Target, the bacterial RNA polymerase sigma factor RpoD (possibly a single domain of it): MIENPVDYTTRIVLREQLDEVLDTLTDREENVLRLRFGLDDGKMRTLEDVGKVFNVTRERIRQIEAKALRKLRQPSRSKPLRDFIED

Starting binder, a nanobody of 121 residues: QVQLVETGGGSVQAGDSLTLSCAASERISSFEFLGWYRQVPGKEREPVAALIKFFGTINYADSVEGRFTISRDNAKNTMYLRMSSLKPEDTAVYYCAASLVLRSLDDLDYWGQGTQVTVSS

In silico complex, binder last:
Amino acid sequence: MIENPVDYTTRIVLREQLDEVLDTLTDREENVLRLRFGLDDGKMRTLEDVGKVFNVTRERIRQIEAKALRKLRQPSRSKPLRDFIED
Amino acid sequence: QVQLVETGGGSVQAGDSLTLSCAASERISSFEFLGWYRQVPGKEREPVAALIKFFGTINYADSVEGRFTISRDNAKNTMYLRMSSLKPEDTAVYYCAASLVLRSLDDLDYWGQGTQVTVSS
């Protein structure tokens, strides 16, 4: 499927802002979110699958994911994303 | 209180296509997460497809990539899952799910009651 030029440009800007915000997390937190939500390859993965990649339990991945998402919601961290997700 | 209602489930043969719909009682354009999950009895509910406004992405489980397409129609306040090239392994109860605020991929605020999809060989 070929994206139109406007959609393509919007996605490039959003990815750059997402990468910047993710850099505020620890490497483990960032990598867990990237695999769990398929941020790089579009493939969502189960907690168990991600746990296998990091050699930890699925519950540990759940905790890391929850903590990472809480961090991203802090106003100073979420500011770059607010333009693409409503107020 | 947001209500989600799934329709479109049913029995089909392998190779067929089926489209699920999820009508929402509130405007879906404001949701940080909209998605489809499925559950086979005795197993955990697993994510299938998601529109993740919080990250600006559309994402799929590896098992359905290239075969399933999630979409939405904001005017009709409805989300869709177009399933093509169906396999017996896709047999499950399918749930639509949504959160105004994304806190966890597996603990979402609103869920539909589910619709059965059965794919025979």

The site was mostly helical. It combined a hydrophobic surface, including the target's L18, F37, L69 and L72, with charged residues such as R36, E65 and R73 and a loop carrying L39, G42, K43 and M44. Residues are numbered sequentially along each chain, without an antibody numbering scheme. All structures and binding changes here are a computational model's predictions, and none was observed experimentally.

The starting binder set CDR2 residues I52, F54 and F55 against the hydrophobic surface, while its framework Y60 formed backbone hydrogen bonds with the target loop. In CDR3, L102 and L105 packed on the target's F37, and D106 paired with the target's R36. This design was the first baseline, the best so far against which a candidate was compared.

The first candidate changed L to W at position 102 and L to I at position 105, and the predicted effect was strongly negative. Both CDR3 leucines had packed on the target's F37 and made backbone hydrogen bonds, L102 to the target's R73 and L105 to its E65. No reliable binding pose emerged. A bulky indole or a branch close to the backbone might have disturbed that fit.

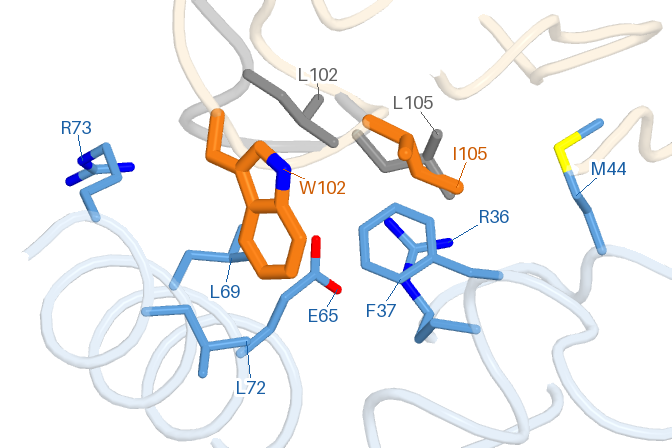
L to W at 102 and L to I at 105 near the target's F37, E65 and R73, with old side chains gray, new ones orange and target residues blue. Each close-up shows one of several predicted models, with close polar atoms joined by dashes; a bond that most other predictions lack is treated as absent in the text.

Pairing I to Y at position 58 with L to I at position 105 left the score essentially unchanged, and the baseline stayed. In CDR2, Y58 only grazed the target's G42, as isoleucine had. I105 kept the packing on the target's R36 and F37 and reached M44, but lost the backbone hydrogen bond. Its tolerance here suggested that W102 had been the larger problem earlier.

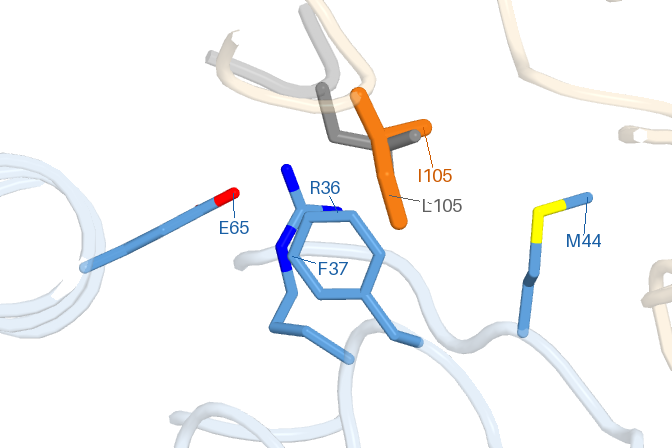
L to I at 105, with the target's R36, F37, M44 and E65.

With T to V at position 57 and S to N at position 104, the predicted effect was positive. Both original residues had been marginal to the interface. V57 in CDR2, with a methyl in place of a hydroxyl, packed on the target's L39. The longer N104 in CDR3 hydrogen-bonded to the backbone of the target's R62 and lay against its E65 and A66. The pose shifted, and the binder's E32 switched salt-bridge partners from R73 to R82. Either mutation could have helped, and both entered the baseline.

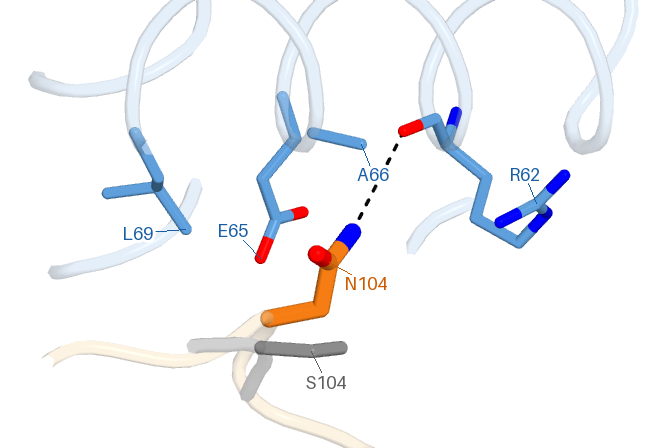
S to N at 104, with the target's R62, E65, A66 and L69.

A candidate carrying F to W at position 55 and R to N at position 103 was inferior by the score. W55 added the target's L18, L22 and L33 to phenylalanine's contacts, and N103 removed a positive charge near the target's R73. However, the binder's L102 lost its packing on R73, and N104 lost its hydrogen bond. The larger ring may have gained contacts at the expense of CDR3's seating.

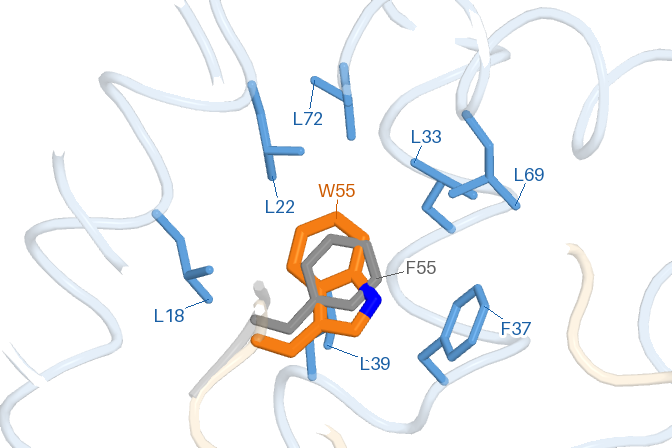
F to W at 55, with the target's L18, L22, L33, F37 and L72.

Next came I to F at position 52, L to F at position 100 and V to T at position 101, with a strongly negative predicted effect. I52 had rested on the target's F37 and V101 on its R73, while L100 had no consistent partner. The model could not place this candidate with confidence. Crowding at F37 was one possible cause among the three changes.

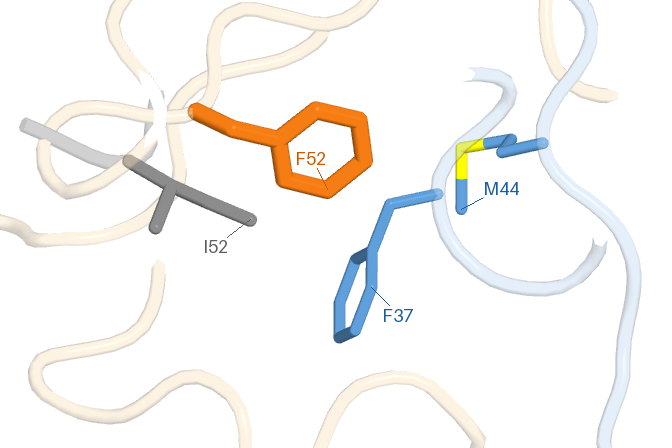
I to F at 52, with the target's F37 and M44.

Changing I to P at position 52 and G to R at position 56 gave a candidate inferior by the score. P52 still touched the target's F37. R56 reached much farther than glycine, packing on the target's L14 and hydrogen-bonding to its Q17. But the pose moved, costing the binder's E44 its salt bridge to R58 and K53 its contact with I85. Proline's rigid backbone or arginine's charge beside a leucine may have been responsible.

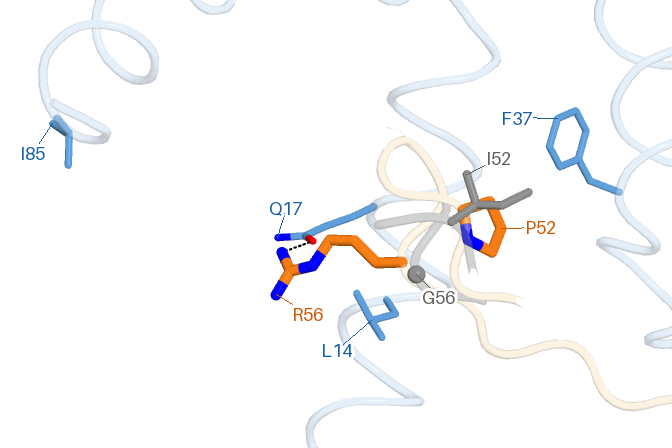
G to R at 56 and I to P at 52, with the target's L14, Q17 and F37.

The predicted effect of E to D at position 32 with N to S at position 104 was negative. The shorter CDR1 acid paired with the target's R73 instead of R82, and serine could not reproduce asparagine's hydrogen bond to the target's R62 backbone. The binder's F54 also left V21 and S78. This was consistent with N104 being useful, although the second mutation prevented a clean test.

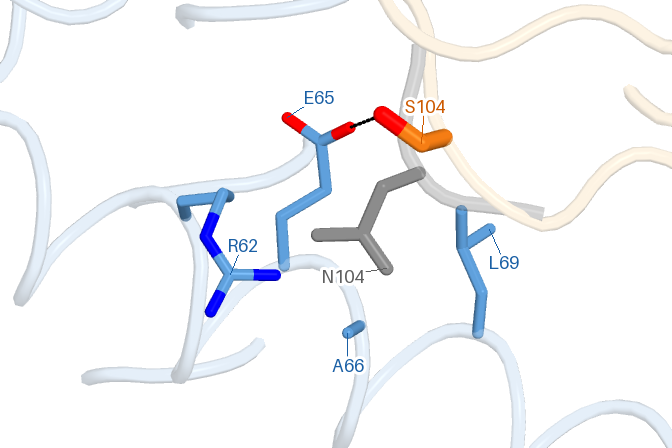
N to S at 104, with the target's R62, E65, A66 and L69.

Three mutations, F to N at position 54, F to I at position 55 and N to V at position 104, made a candidate far inferior by the score. No dependable pose was found. The two rings had covered the target's V21, F37, L39 and L72, so a small amide and a shorter aliphatic chain probably left that surface poorly filled. Valine also lacked asparagine's hydrogen-bonding group.

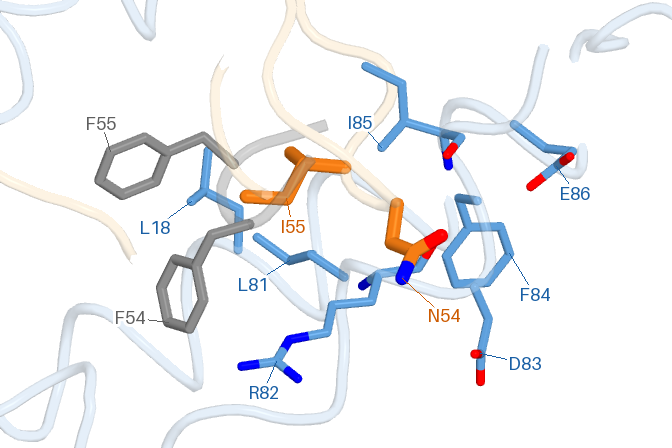
F to I at 55 and F to N at 54, laid onto the baseline pose, with the target's L18, L81 and I85.

For E to D at position 32, V to T at position 101 and R to S at position 103, the predicted effect was negative. D32 kept the bridge to the target's R82, T101 still packed on its R73, and S103 removed the like charge there while making little contact. Elsewhere, the binder's F33 came off the target's F37, and F54 off V21 and S78. That lost packing may have outweighed any relief of charge repulsion.

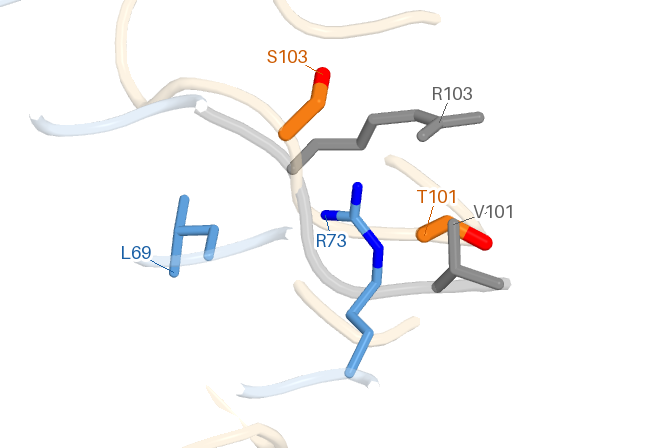
R to S at 103 and V to T at 101, with the target's L69 and R73.

The candidate with F to E at position 33 and F to Y at position 55 was far inferior by the score. Both phenylalanines had contacted the target's F37, and without them the pose was uncertain. Putting a carboxylate and a hydroxyl against nonpolar surface would be expected to cost hydration without supplying new polar partners.

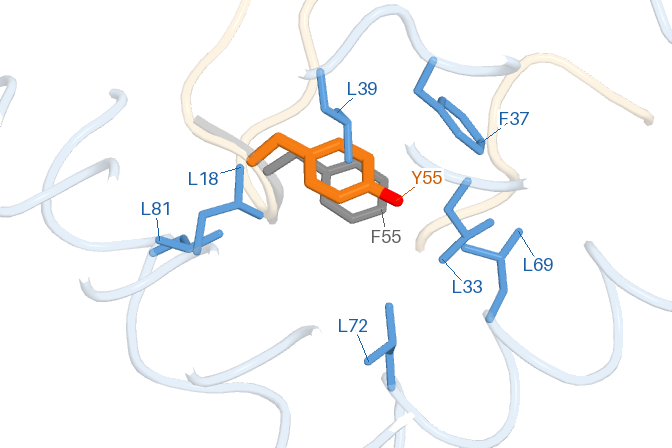
F to Y at 55, laid onto the baseline pose, with the target's L33, F37, L39 and L72.

Combining E to R at position 32 with D to P at position 106 had a strongly negative predicted effect. The two acids had formed salt bridges with the target's R82 and R36, respectively. Neither replacement could do so, and arginine might have repelled R82. The model settled on no credible arrangement.

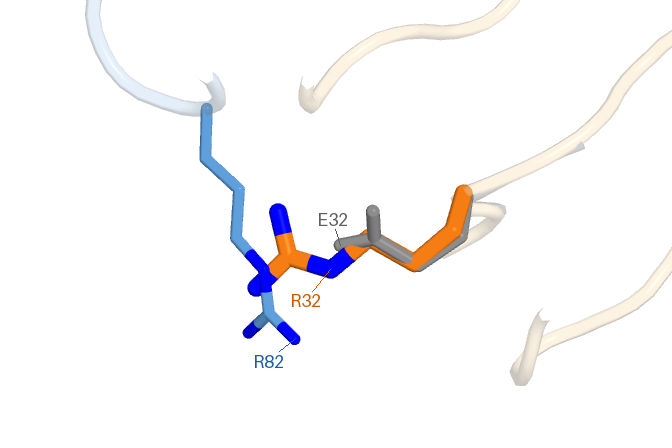
E to R at 32, laid onto the baseline pose, with the target's R82.

Another candidate took F to W at position 33, K to R at position 53 and D to L at position 106, and was far inferior by the score. F33 had packed on the target's F37 and K53 on its I85. Both grew bulkier, while leucine removed the charge that paired with the target's R36. With no trustworthy pose, these possible costs could not be separated.

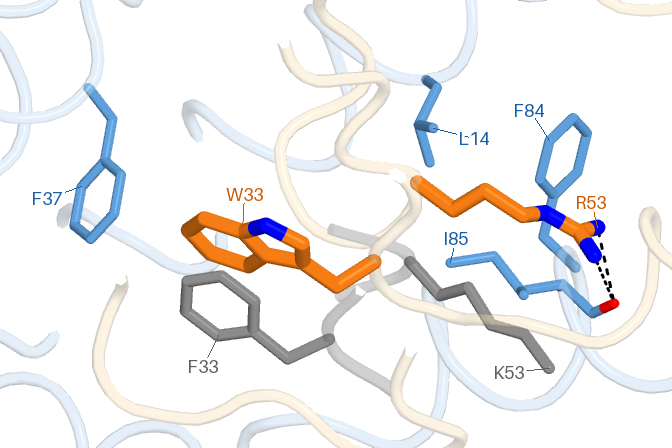
K to R at 53 and F to W at 33, with the target's L14, F37, F84 and I85.

The predicted effect was strongly negative for F to W at position 54 with D to E at position 106. The binding pose could not be resolved. Glutamate preserved the charge facing the target's R36, so suspicion fell more on tryptophan, which may have been too large for phenylalanine's place among the target's V21, L72 and S78.

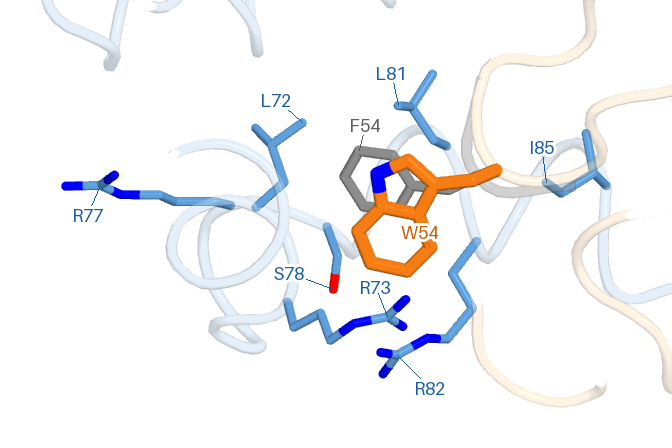
F to W at 54, with the target's L72, S78, L81 and I85.

A to G at position 50, together with D to Y at position 106, proved far inferior by the score. Glycine removed the CDR2 methyl that touched the target's M44, and tyrosine removed the acid opposite its R36. As with the other uncharged replacements at 106, no convincing complex formed, though each had come with other mutations.

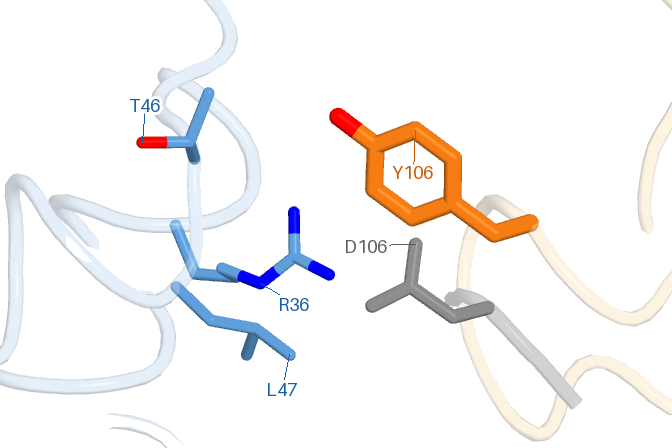
D to Y at 106, with the target's R36, T46 and L47.

Mutating E to Q at position 32, F to W at position 55 and N to Y at position 59 had a strongly negative predicted effect. N59 in CDR2 had hydrogen-bonded to the backbone of the target's F37 and G38, and E32 had paired with its R82. The pose was now unreliable. Since W55 had allowed a pose before, losing these polar anchors plausibly added to the damage.

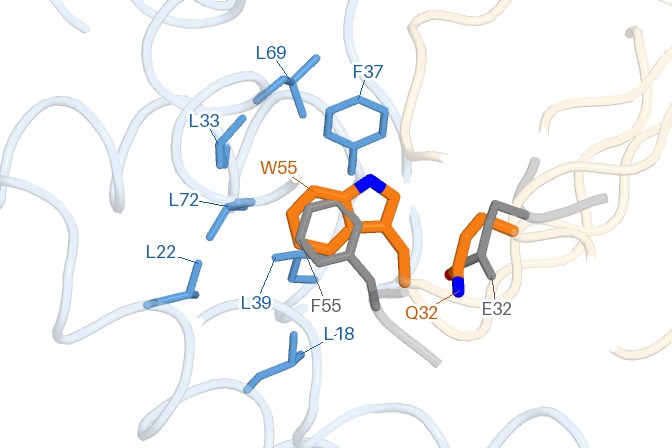
F to W at 55 and E to Q at 32, with the target's L18, L33, F37 and L72.

A candidate with I to Q at position 52 and F to D at position 55 came out far inferior by the score, and the model found no firm placement for it. Both original side chains had packed on the target's F37, with F55 also covering its L39 and L72. An amide and an acid were probably poor substitutes on such an oily surface.

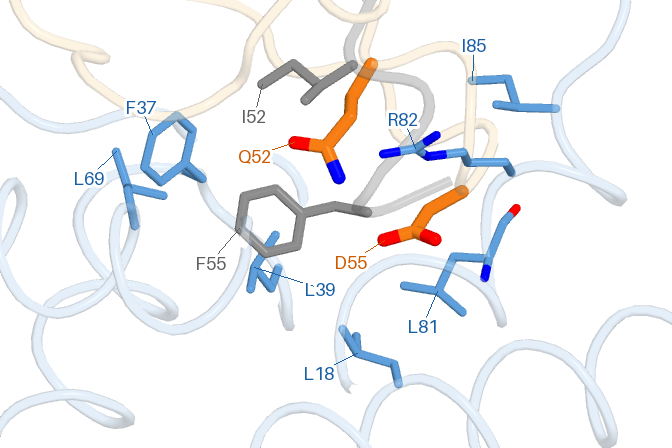
F to D at 55 and I to Q at 52, laid onto the baseline pose, with the target's L18, F37 and L39.

With G to T at position 56 and R to E at position 103, the predicted effect was negative. T56 packed on the target's L14 and I85, and E103 turned a like-charge encounter with its R73 into a salt bridge. Meanwhile, the binder's F33, E44 and F54 lost contacts with the target's F37, R58 and V21, respectively. The local gains did not explain the result, though these losses might have.

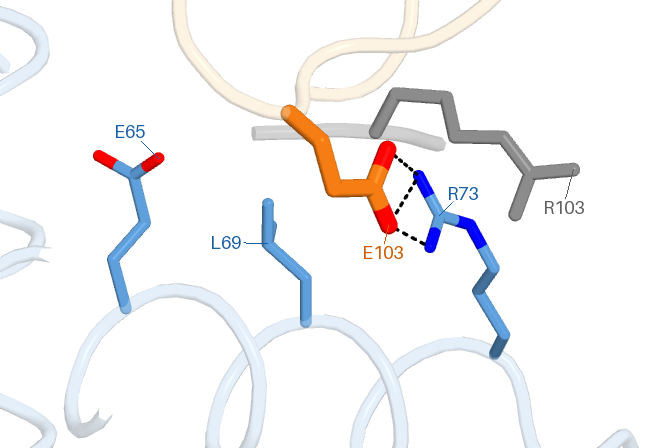
R to E at 103, with the target's E65, L69 and R73.

The combination of R to T at position 103, L to F at position 105 and D to E at position 106 was superior by the score. T103 removed the positive charge beside the target's R73. F105 offered a broader face to the target's R36, F37 and M44, though without leucine's backbone hydrogen bond. E106 kept the R36 salt bridge despite lying near the target's E65. The binder's N59 and A61 gained packing on M44, while its F33, E44 and A50 lost contacts. Because other replacements of R103 had accompanied declines, charge relief alone seemed an unlikely explanation. All three mutations joined the baseline.

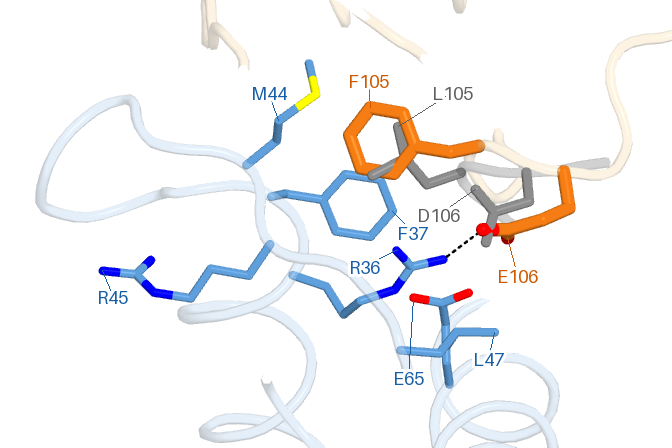
L to F at 105 and D to E at 106, with the target's R36, F37, M44 and E65.

For G to I at position 56 with L to F at position 100, the predicted effect was positive, and both were kept. Glycine had only brushed the target's L14, whereas I56 packed on L14 and L18. The binder's neighboring F54 and F55 also reached L18 and L33, respectively. A wholly nonpolar chain plausibly suited these leucines better than arginine or threonine had. F100, like leucine, made no lasting target contact, so I56 was the likelier contributor, though it was not tested alone.

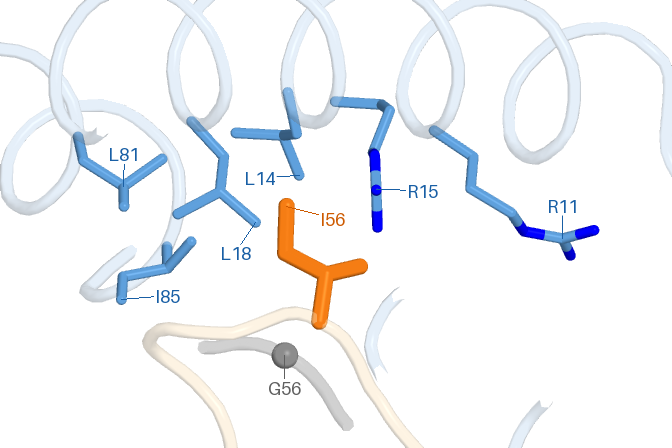
G to I at 56, with the target's L14, L18, L81 and I85.

That candidate was the best overall, far superior to the start by the score, with a confidently predicted interface. Its sequence: QVQLVETGGGSVQAGDSLTLSCAASERISSFEFLGWYRQVPGKEREPVAALIKFFIVINYADSVEGRFTISRDNAKNTMYLRMSSLKPEDTAVYYCAASFVLTNFEDLDYWGQGTQVTVSS

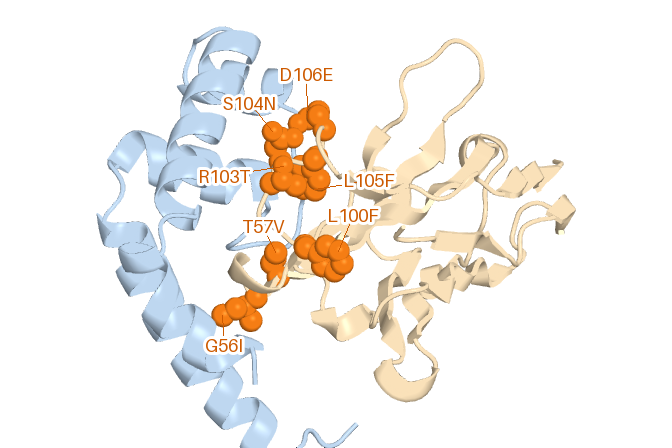
The whole final complex, with the target pale blue, the binder pale orange and side chains that differ from the start as orange spheres.

The predictions favored a continuous hydrophobic face on CDR2: isoleucine at 52 against the target's F37, phenylalanines at 54 and 55 over the surface around L72, isoleucine at 56 on L14 and L18, and valine at 57 on L39. Beside it, the binder's N59 and Y60 held the target's backbone at F37, G42 and M44 through hydrogen bonds. In CDR3, they favored leucine at 102 on the target's L69 and L72, and a nonpolar residue at 105, phenylalanine in the best design, across R36, F37 and M44. Acids at binder positions 32 and 106 met the target's R82 and R36.

Because mutations came in groups, the patterns to avoid remained inferences. The predictions disfavored polar or charged replacements at binder positions 52, 54 and 55, tryptophan at 54, 55 or 102, and loss of the negative charge at 32 or 106. They favored filling unused hydrophobic surface with moderately sized nonpolar side chains while preserving the aromatic core and its flanking salt bridges.